The target is hydroxymethylglutaryl-CoA reductase from Chloroflexota.

Target sequence: MISVPGFLLRRLYVNGSLKNATGGFEFELRNSLGSGYSQKVWPLKVDGDELQATGSYFIVDGKETAFSEVSPDNTFSLEVNKTITIWIDGVALEPGVHTIEMGFDVPGIGTMRFDFTDEVGDE

Starting minibinder sequence: NNPNETPAEQRARMKRQLLHPLGLLIRKIRRVRRQIAAERNPAYLRNELNNALTMKRAVKRELKLK

Here is the predicted structure of the unmutated complex.
Amino acid sequence: MISVPGFLLRRLYVNGSLKNATGGFEFELRNSLGSGYSQKVWPLKVDGDELQATGSYFIVDGKETAFSEVSPDNTFSLEVNKTITIWIDGVALEPGVHTIEMGFDVPGIGTMRFDFTDEVGDE
Amino acid sequence: NNPNETPAEQRARMKRQLLHPLGLLIRKIRRVRRQIAAERNPAYLRNELNNALTMKRAVKRELKLK
Repeated sequence: MISVPGFLLRRLYVNGSLKNATGGFEFELRNSLGSGYSQKVWPLKVDGDELQATGSYFIVDGKETAFSEVSPDNTFSLEVNKTITIWIDGVALEPGVHTIEMGFDVPGIGTMRFDFTDEVGDE
Repeated sequence: NNPNETPAEQRARMKRQLLHPLGLLIRKIRRVRRQIAAERNPAYLRNELNNALTMKRAVKRELKLK
């Protein structure tokens, strides 16, 4: 297991992208690190509270993949410079500052975790 | 995390936090390359090598941007 600092991984987060949308909330990641594969995506934490694994999705090129679908037999890969939307169904965020934590398992490295803090407007 | 550290102290701490995983990544890459050479280049080891190389490049890039 190789512990990669969260501040390096935080570069994946697209600043300003955290927002509510109809029926839930979303944010964006952009792969600025390079090509790779993950074999598990951990449930998000919102302000320290872990969400259910169901109801969280990646959206890439119009295709949805649930966090729960990612496995060693169905890995998730990020193309370099591709923007990915993370959509969370059924959870709205109150206006204000929130901290989101994300984690995923990468073969050869281990579990990689990071958090980011951003503001959700009244809109 | 030291909430009172200066920007320069923060950069130095972040540099130290990158050097440890860099060493581990270098050793991991060496190990995986030996395994690939000893076996018939299995897809699993190629994936591990790619992931480690990607992360090593990212760590090295962050160290150079200071």

Every structure and outcome here is a computed prediction, not a laboratory measurement.

What do the binder substitutions M14R and L24Q do to predicted affinity?

Prediction: They raise it. On the binder's first helix, Q24 keeps leucine's contact with target I2 and adds hydrogen bonds to the backbone of target M1 and S3. R14 rests against target F7 as methionine did, though near the like charge of target R10. The hydrogen bonds seem the likelier benefit, but neither substitution is tested alone. This mutant becomes the parent sequence.

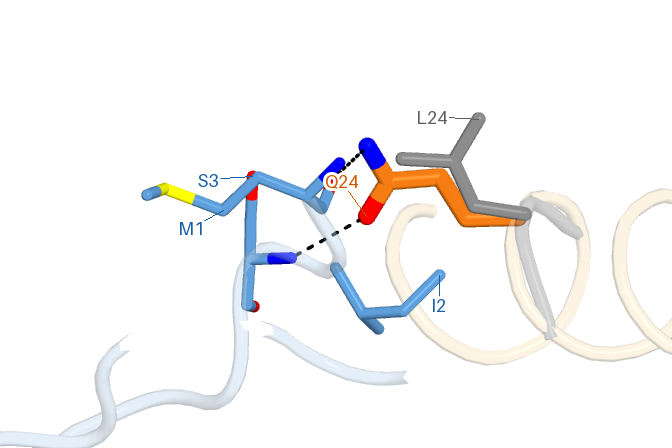
L24Q beside target M1, I2 and S3, with the old side chain gray, the new one orange and target residues blue. Here and below, any dashes link polar atoms that lie close in one sampled model; a bond that most other predictions lack is treated as absent in the text.

Do N47I and N50V, on the second helix, reduce predicted affinity?

Prediction: No, they raise it. I47 gives up a hydrogen bond to target Y37 but still lies against that residue and also reaches target P107. Where N50 only grazed the target, V50 meets its S35 and Y37. Nonpolar side chains plausibly suit the tyrosine and proline rings here. Both substitutions carry forward.

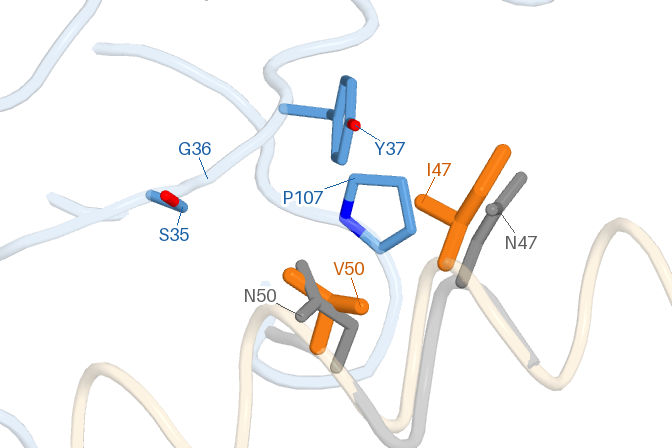
N47I and N50V with target S35, G36, Y37 and P107.

If the R14V, E48Y mutant were built, would it bind better than the parent sequence?

Prediction: Probably not; it would fall short. V14 still touches target F7, and Y48 touches target P107 and G108 as glutamate did. Elsewhere, binder L18, Y44 and E62 lose contact with target P5, P107 and F7, respectively, which suggests a disturbed fit.

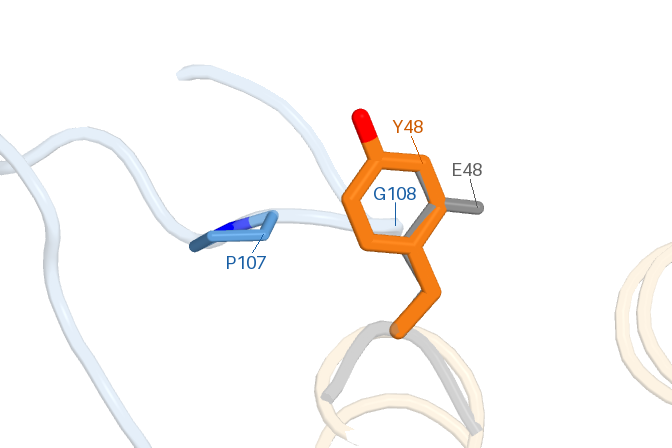
E48Y next to target P107 and G108.

Is R14M with E48F an improvement in modelled binding?

Prediction: No, a regression. Both positions keep their packing partners, but binder P21 leaves target S3 and binder E62 leaves target L8. An aromatic ring at 48 may be unwelcome, although the return to methionine at 14 could also contribute.

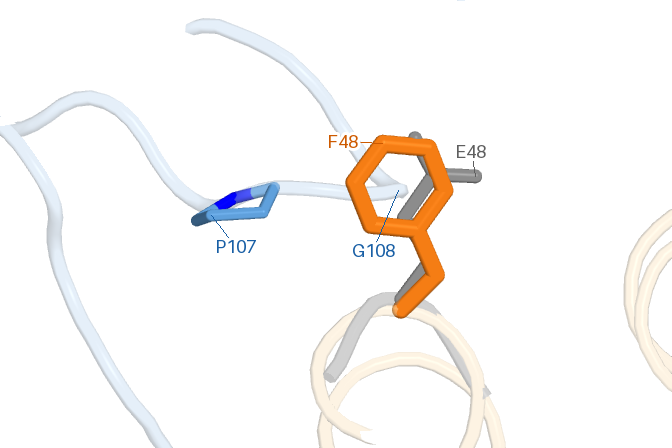
E48F next to target P107 and G108.

Gain, loss or no change from L18F and L25Y?

Prediction: Loss. F18 retains target P5 and F7, while Y25 keeps target I2, reaches target I109 and hydrogen bonds to the backbone of target S3. Meanwhile, binder R14 and Q17 come away from target F7. The larger rings may improve one stretch of the first helix at another's expense.

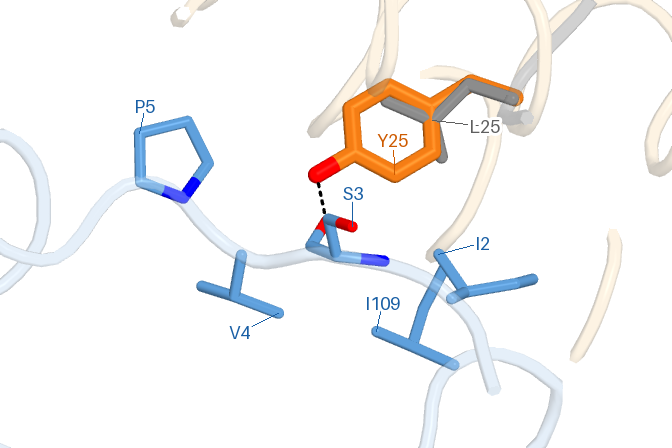
L25Y among target I2, S3, V4, P5 and I109.

Would you expect R14Y and A58M to destabilise the complex?

Prediction: No, its stability likely stays about the same. Y14 keeps target F7 and removes the charge near target R10. M58 settles against target L8, L12 and L33, a patch alanine hardly reached. However, binder R61 loses its hydrogen bond to the backbone of target S32, so gains and losses may cancel. Neither substitution is kept.

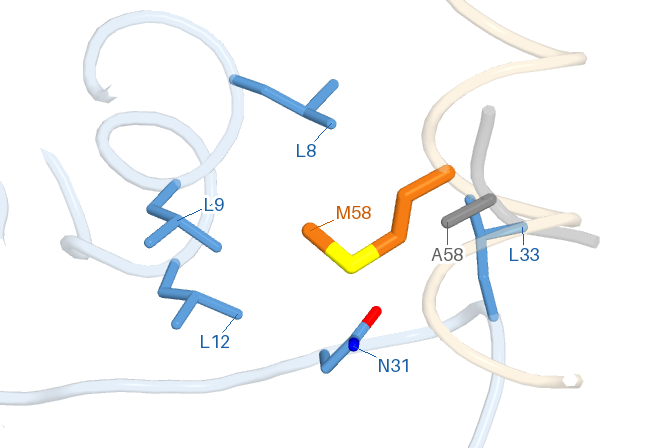
A58M with target L8, L9, L12, N31 and L33.

What happens to predicted affinity with R14E and E48Q?

Prediction: It stays about level. E14 still meets target F7, and Q48 still meets target P107 and G108. Charge seems not to be decisive at either position, unless the two effects offset each other. Glutamine also preserves glutamate's shape and polarity, which the aromatic rings did not. The parent sequence stands.

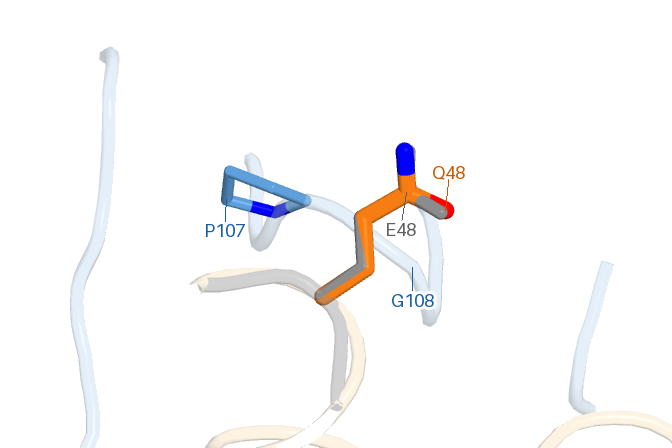
E48Q next to target P107 and G108.

Do L25F and K28S weaken predicted binding?

Prediction: No, they leave it much as it is. F25 extends leucine's contact with target I2 to target V4 and I109, while the short S28 largely lets go of target G108. Binder Q24 also loses its hydrogen bonds to the target backbone, so extra nonpolar contact may be compensating for lost polar contact. Neither substitution carries forward.

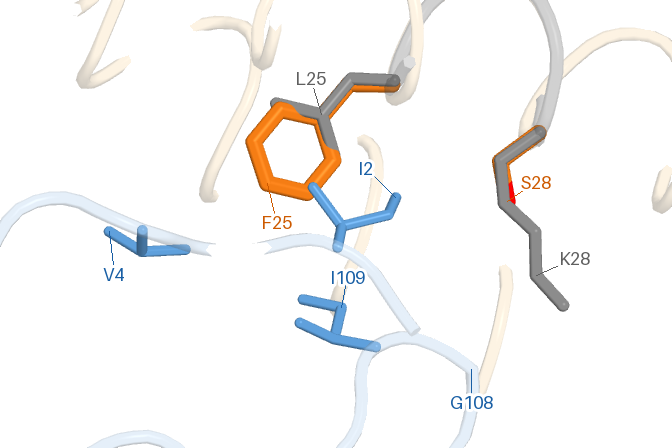
L25F and K28S with target I2, V4, G108 and I109.

Would a mutant carrying P21A and E39S beat the parent sequence at binding the target?

Prediction: Most likely, yes. P21 sat against target S3, whereas A21 only brushes that region, and binder loop position 39 has no lasting target contact before or after. Nearby, binder Q17 gains target P5, binder K28 regains target I2, and binder Q24 adds a hydrogen bond to target S3, though binder L18 and V50 shed some contact. Proline strains a helix, so alanine may let this one settle better, but its effect is not isolated. Both substitutions join the parent sequence.

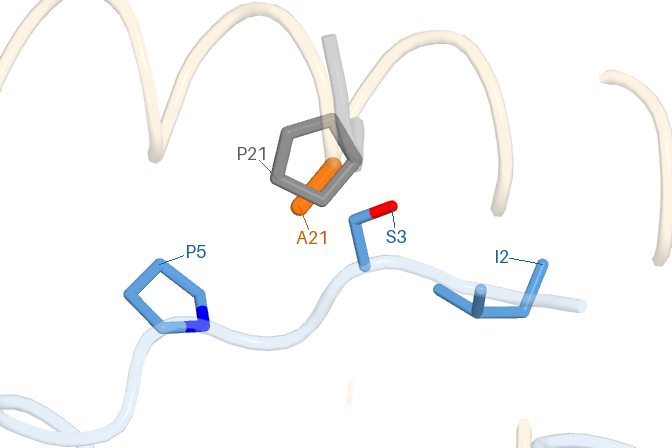
P21A facing target I2, S3 and P5.

Does L25I with A58L improve modelled binding?

Prediction: No, it is a step back. I25 still touches target I2 and L58 still touches target L33, with no new partners. Binder Q24 and Y44 lose hydrogen bonds to target S3 and Q39, and binder V50 leaves target Y37. Contacts at the substituted positions do not explain the decline.

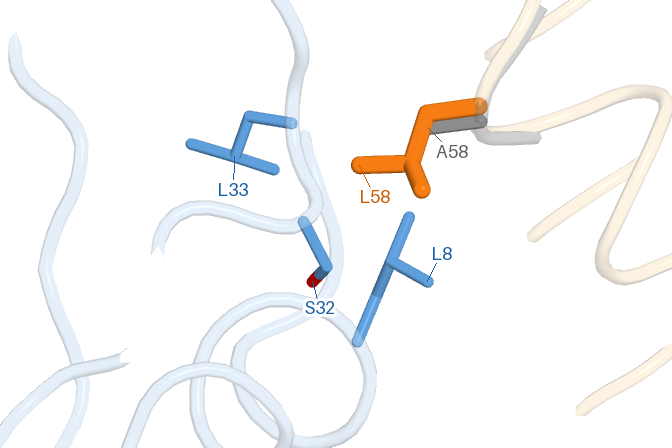
A58L near target L8, S32 and L33.

Do A21F and E48I bring a gain, a loss or no change?

Prediction: A large loss. F21 presses against target I2, S3, V4 and P5, far more contact than alanine made, while I48 keeps target P107 and G108. Yet binder Q24 loses hydrogen bonds to target M1 and S3, and binder L25 loses target I2. The ring may wedge into a space that needs a small residue, and losing polarity at 48 may add to the cost.

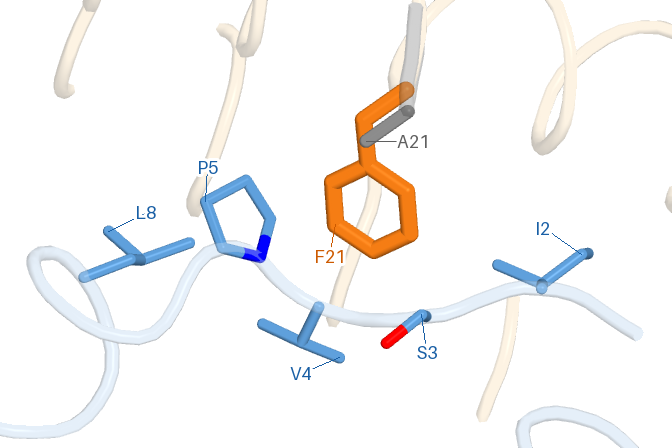
A21F among target I2, S3, V4, P5 and L8.

Should we expect N51F and R61Q to make the complex less stable?

Prediction: Yes, likely much less stable. N51 hydrogen bonded to the backbone of target Y37 and P107. F51 touches target G36, V106, I109 and M112 but cannot make those bonds. Q61 also gives up arginine's bond to the backbone of target S32. Added packing appears to be a poor replacement for these polar anchors, though the two effects cannot be separated.

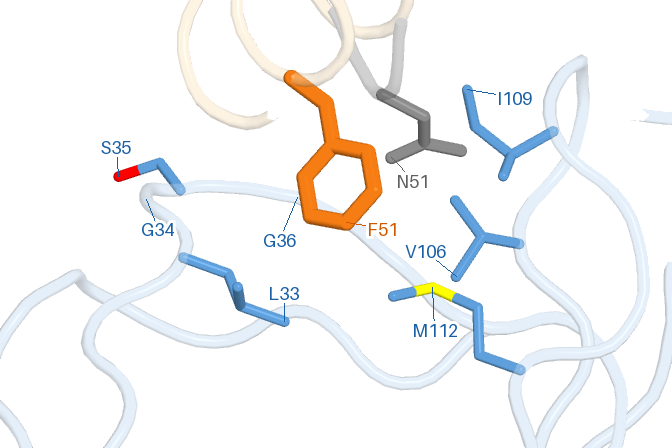
N51F with target residues including G36, V106, I109 and M112.

How do Q24F and E62F affect predicted affinity?

Prediction: They reduce it. F24 stays against target I2 but cannot hydrogen bond to target M1 and S3. F62 stays against target F7, L8 and R11 but forfeits the salt bridge to that arginine. Each ring preserves packing while removing a polar interaction, a plausible reason for the drop.

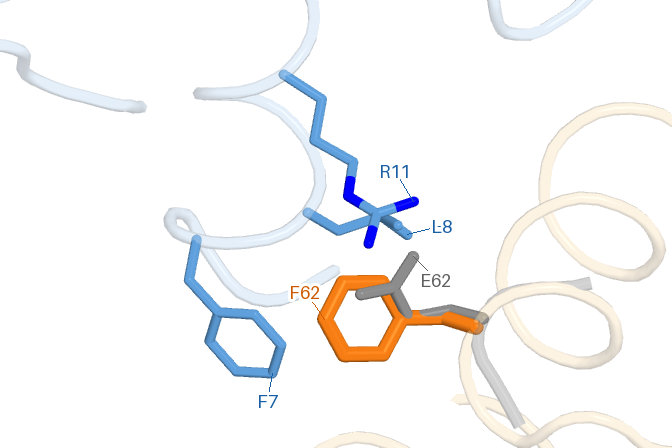
E62F beside target F7, L8 and R11.

Do N2D and Q17M lower predicted affinity?

Prediction: No, they leave it about where it is. Binder position 2 lies in a loop, with no consistent target contact either way. M17 covers target P5 and F7 as glutamine did, suggesting that either long, flexible side chain will serve. The parent sequence is retained.

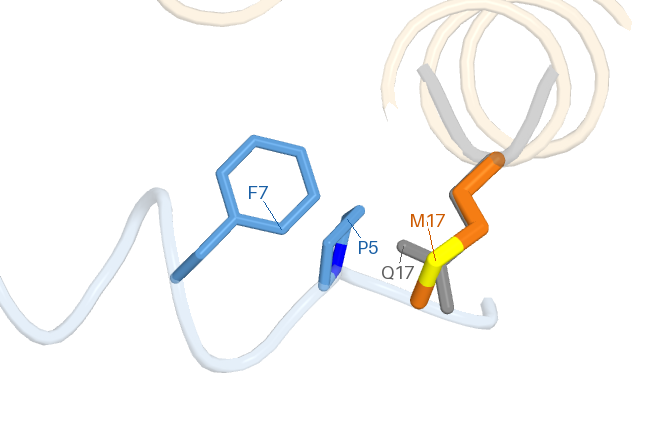
Q17M beside target P5 and F7.

If built, would the N51D, A58E mutant outperform the parent sequence?

Prediction: Probably not; it would fall far short. No reliable binding arrangement emerges, so the new contacts are unknown. In the parent sequence, N51 bonds to the backbone of target Y37 and P107, and A58 touches target L33. Aspartate lacks asparagine's side-chain hydrogen bond donor, and glutamate would put a charge beside a leucine. Either could be responsible.

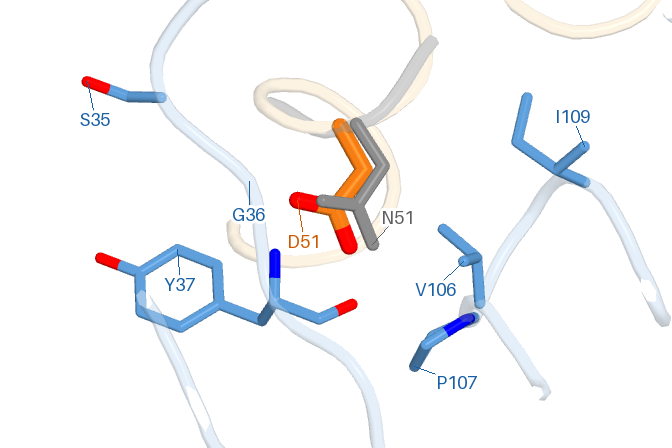
N51D, with the mutant laid onto the parent's pose, near target S35, G36, Y37, V106, P107 and I109.

Does Q24W with K28Q represent an improvement in predicted binding?

Prediction: No, a large regression. W24 leaves target M1, I2 and S3 for a different patch, target I59, D61, G62 and T85, hydrogen bonding to the last. Q28 loses lysine's contacts with target I2 and G108, and binder L25 also parts from target I2. This suggests a displaced binder whose new contacts do not make up for the old.

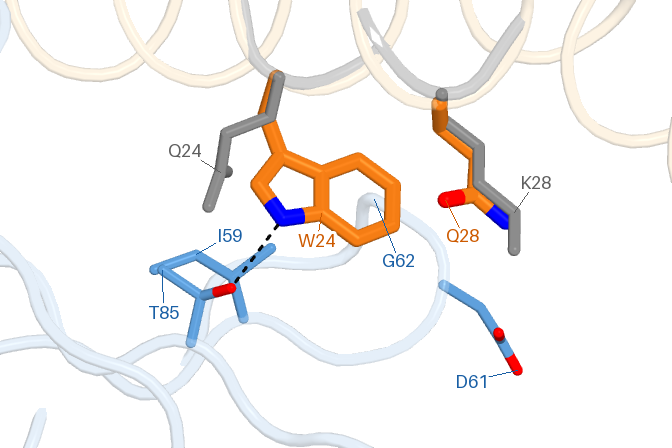
Q24W and K28Q, with the parent laid onto the mutant's pose, near target I59, D61, G62 and T85.

The best design overall carries M14R, P21A, L24Q, E39S, N47I and N50V. It is predicted to bind far better than the start, with a confidently modelled interface.

Final sequence: NNPNETPAEQRARRKRQLLHALGQLIRKIRRVRRQIAASRNPAYLRIELVNALTMKRAVKRELKLK

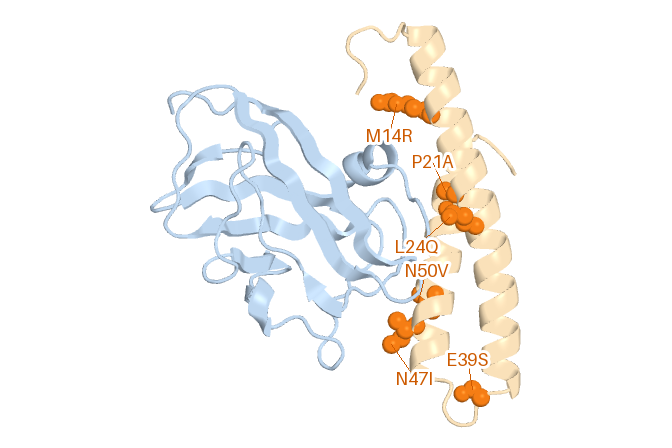
The whole final complex, with the target pale blue, the binder pale orange and side chains that differ from the start as orange spheres.

Against this target, the predictions favor polar side chains that bond to exposed backbone: binder Q24 to target M1 and S3, N51 to target Y37 and P107, T54 to target S35, and R61 to target S32. Binder E62 adds a salt bridge to target R11. Around these anchors they favor modest nonpolar residues, with binder I47 and V50 on target Y37, L18 on target F7, L25 on target I2, and M55 on target V4 and M112. Alanine suits binder position 21 and suffices at 58, while 14 and 17 appear more permissive.

Because the substitutions come in pairs, the cautions are inferences. The predictions favor keeping binder position 48 polar and avoiding aromatic rings at 21, 24, 51 and 62, as well as the acidic pair at 51 and 58. Extra bulk often adds contacts here, but it never improves predicted binding when it costs a hydrogen bond to the target's backbone.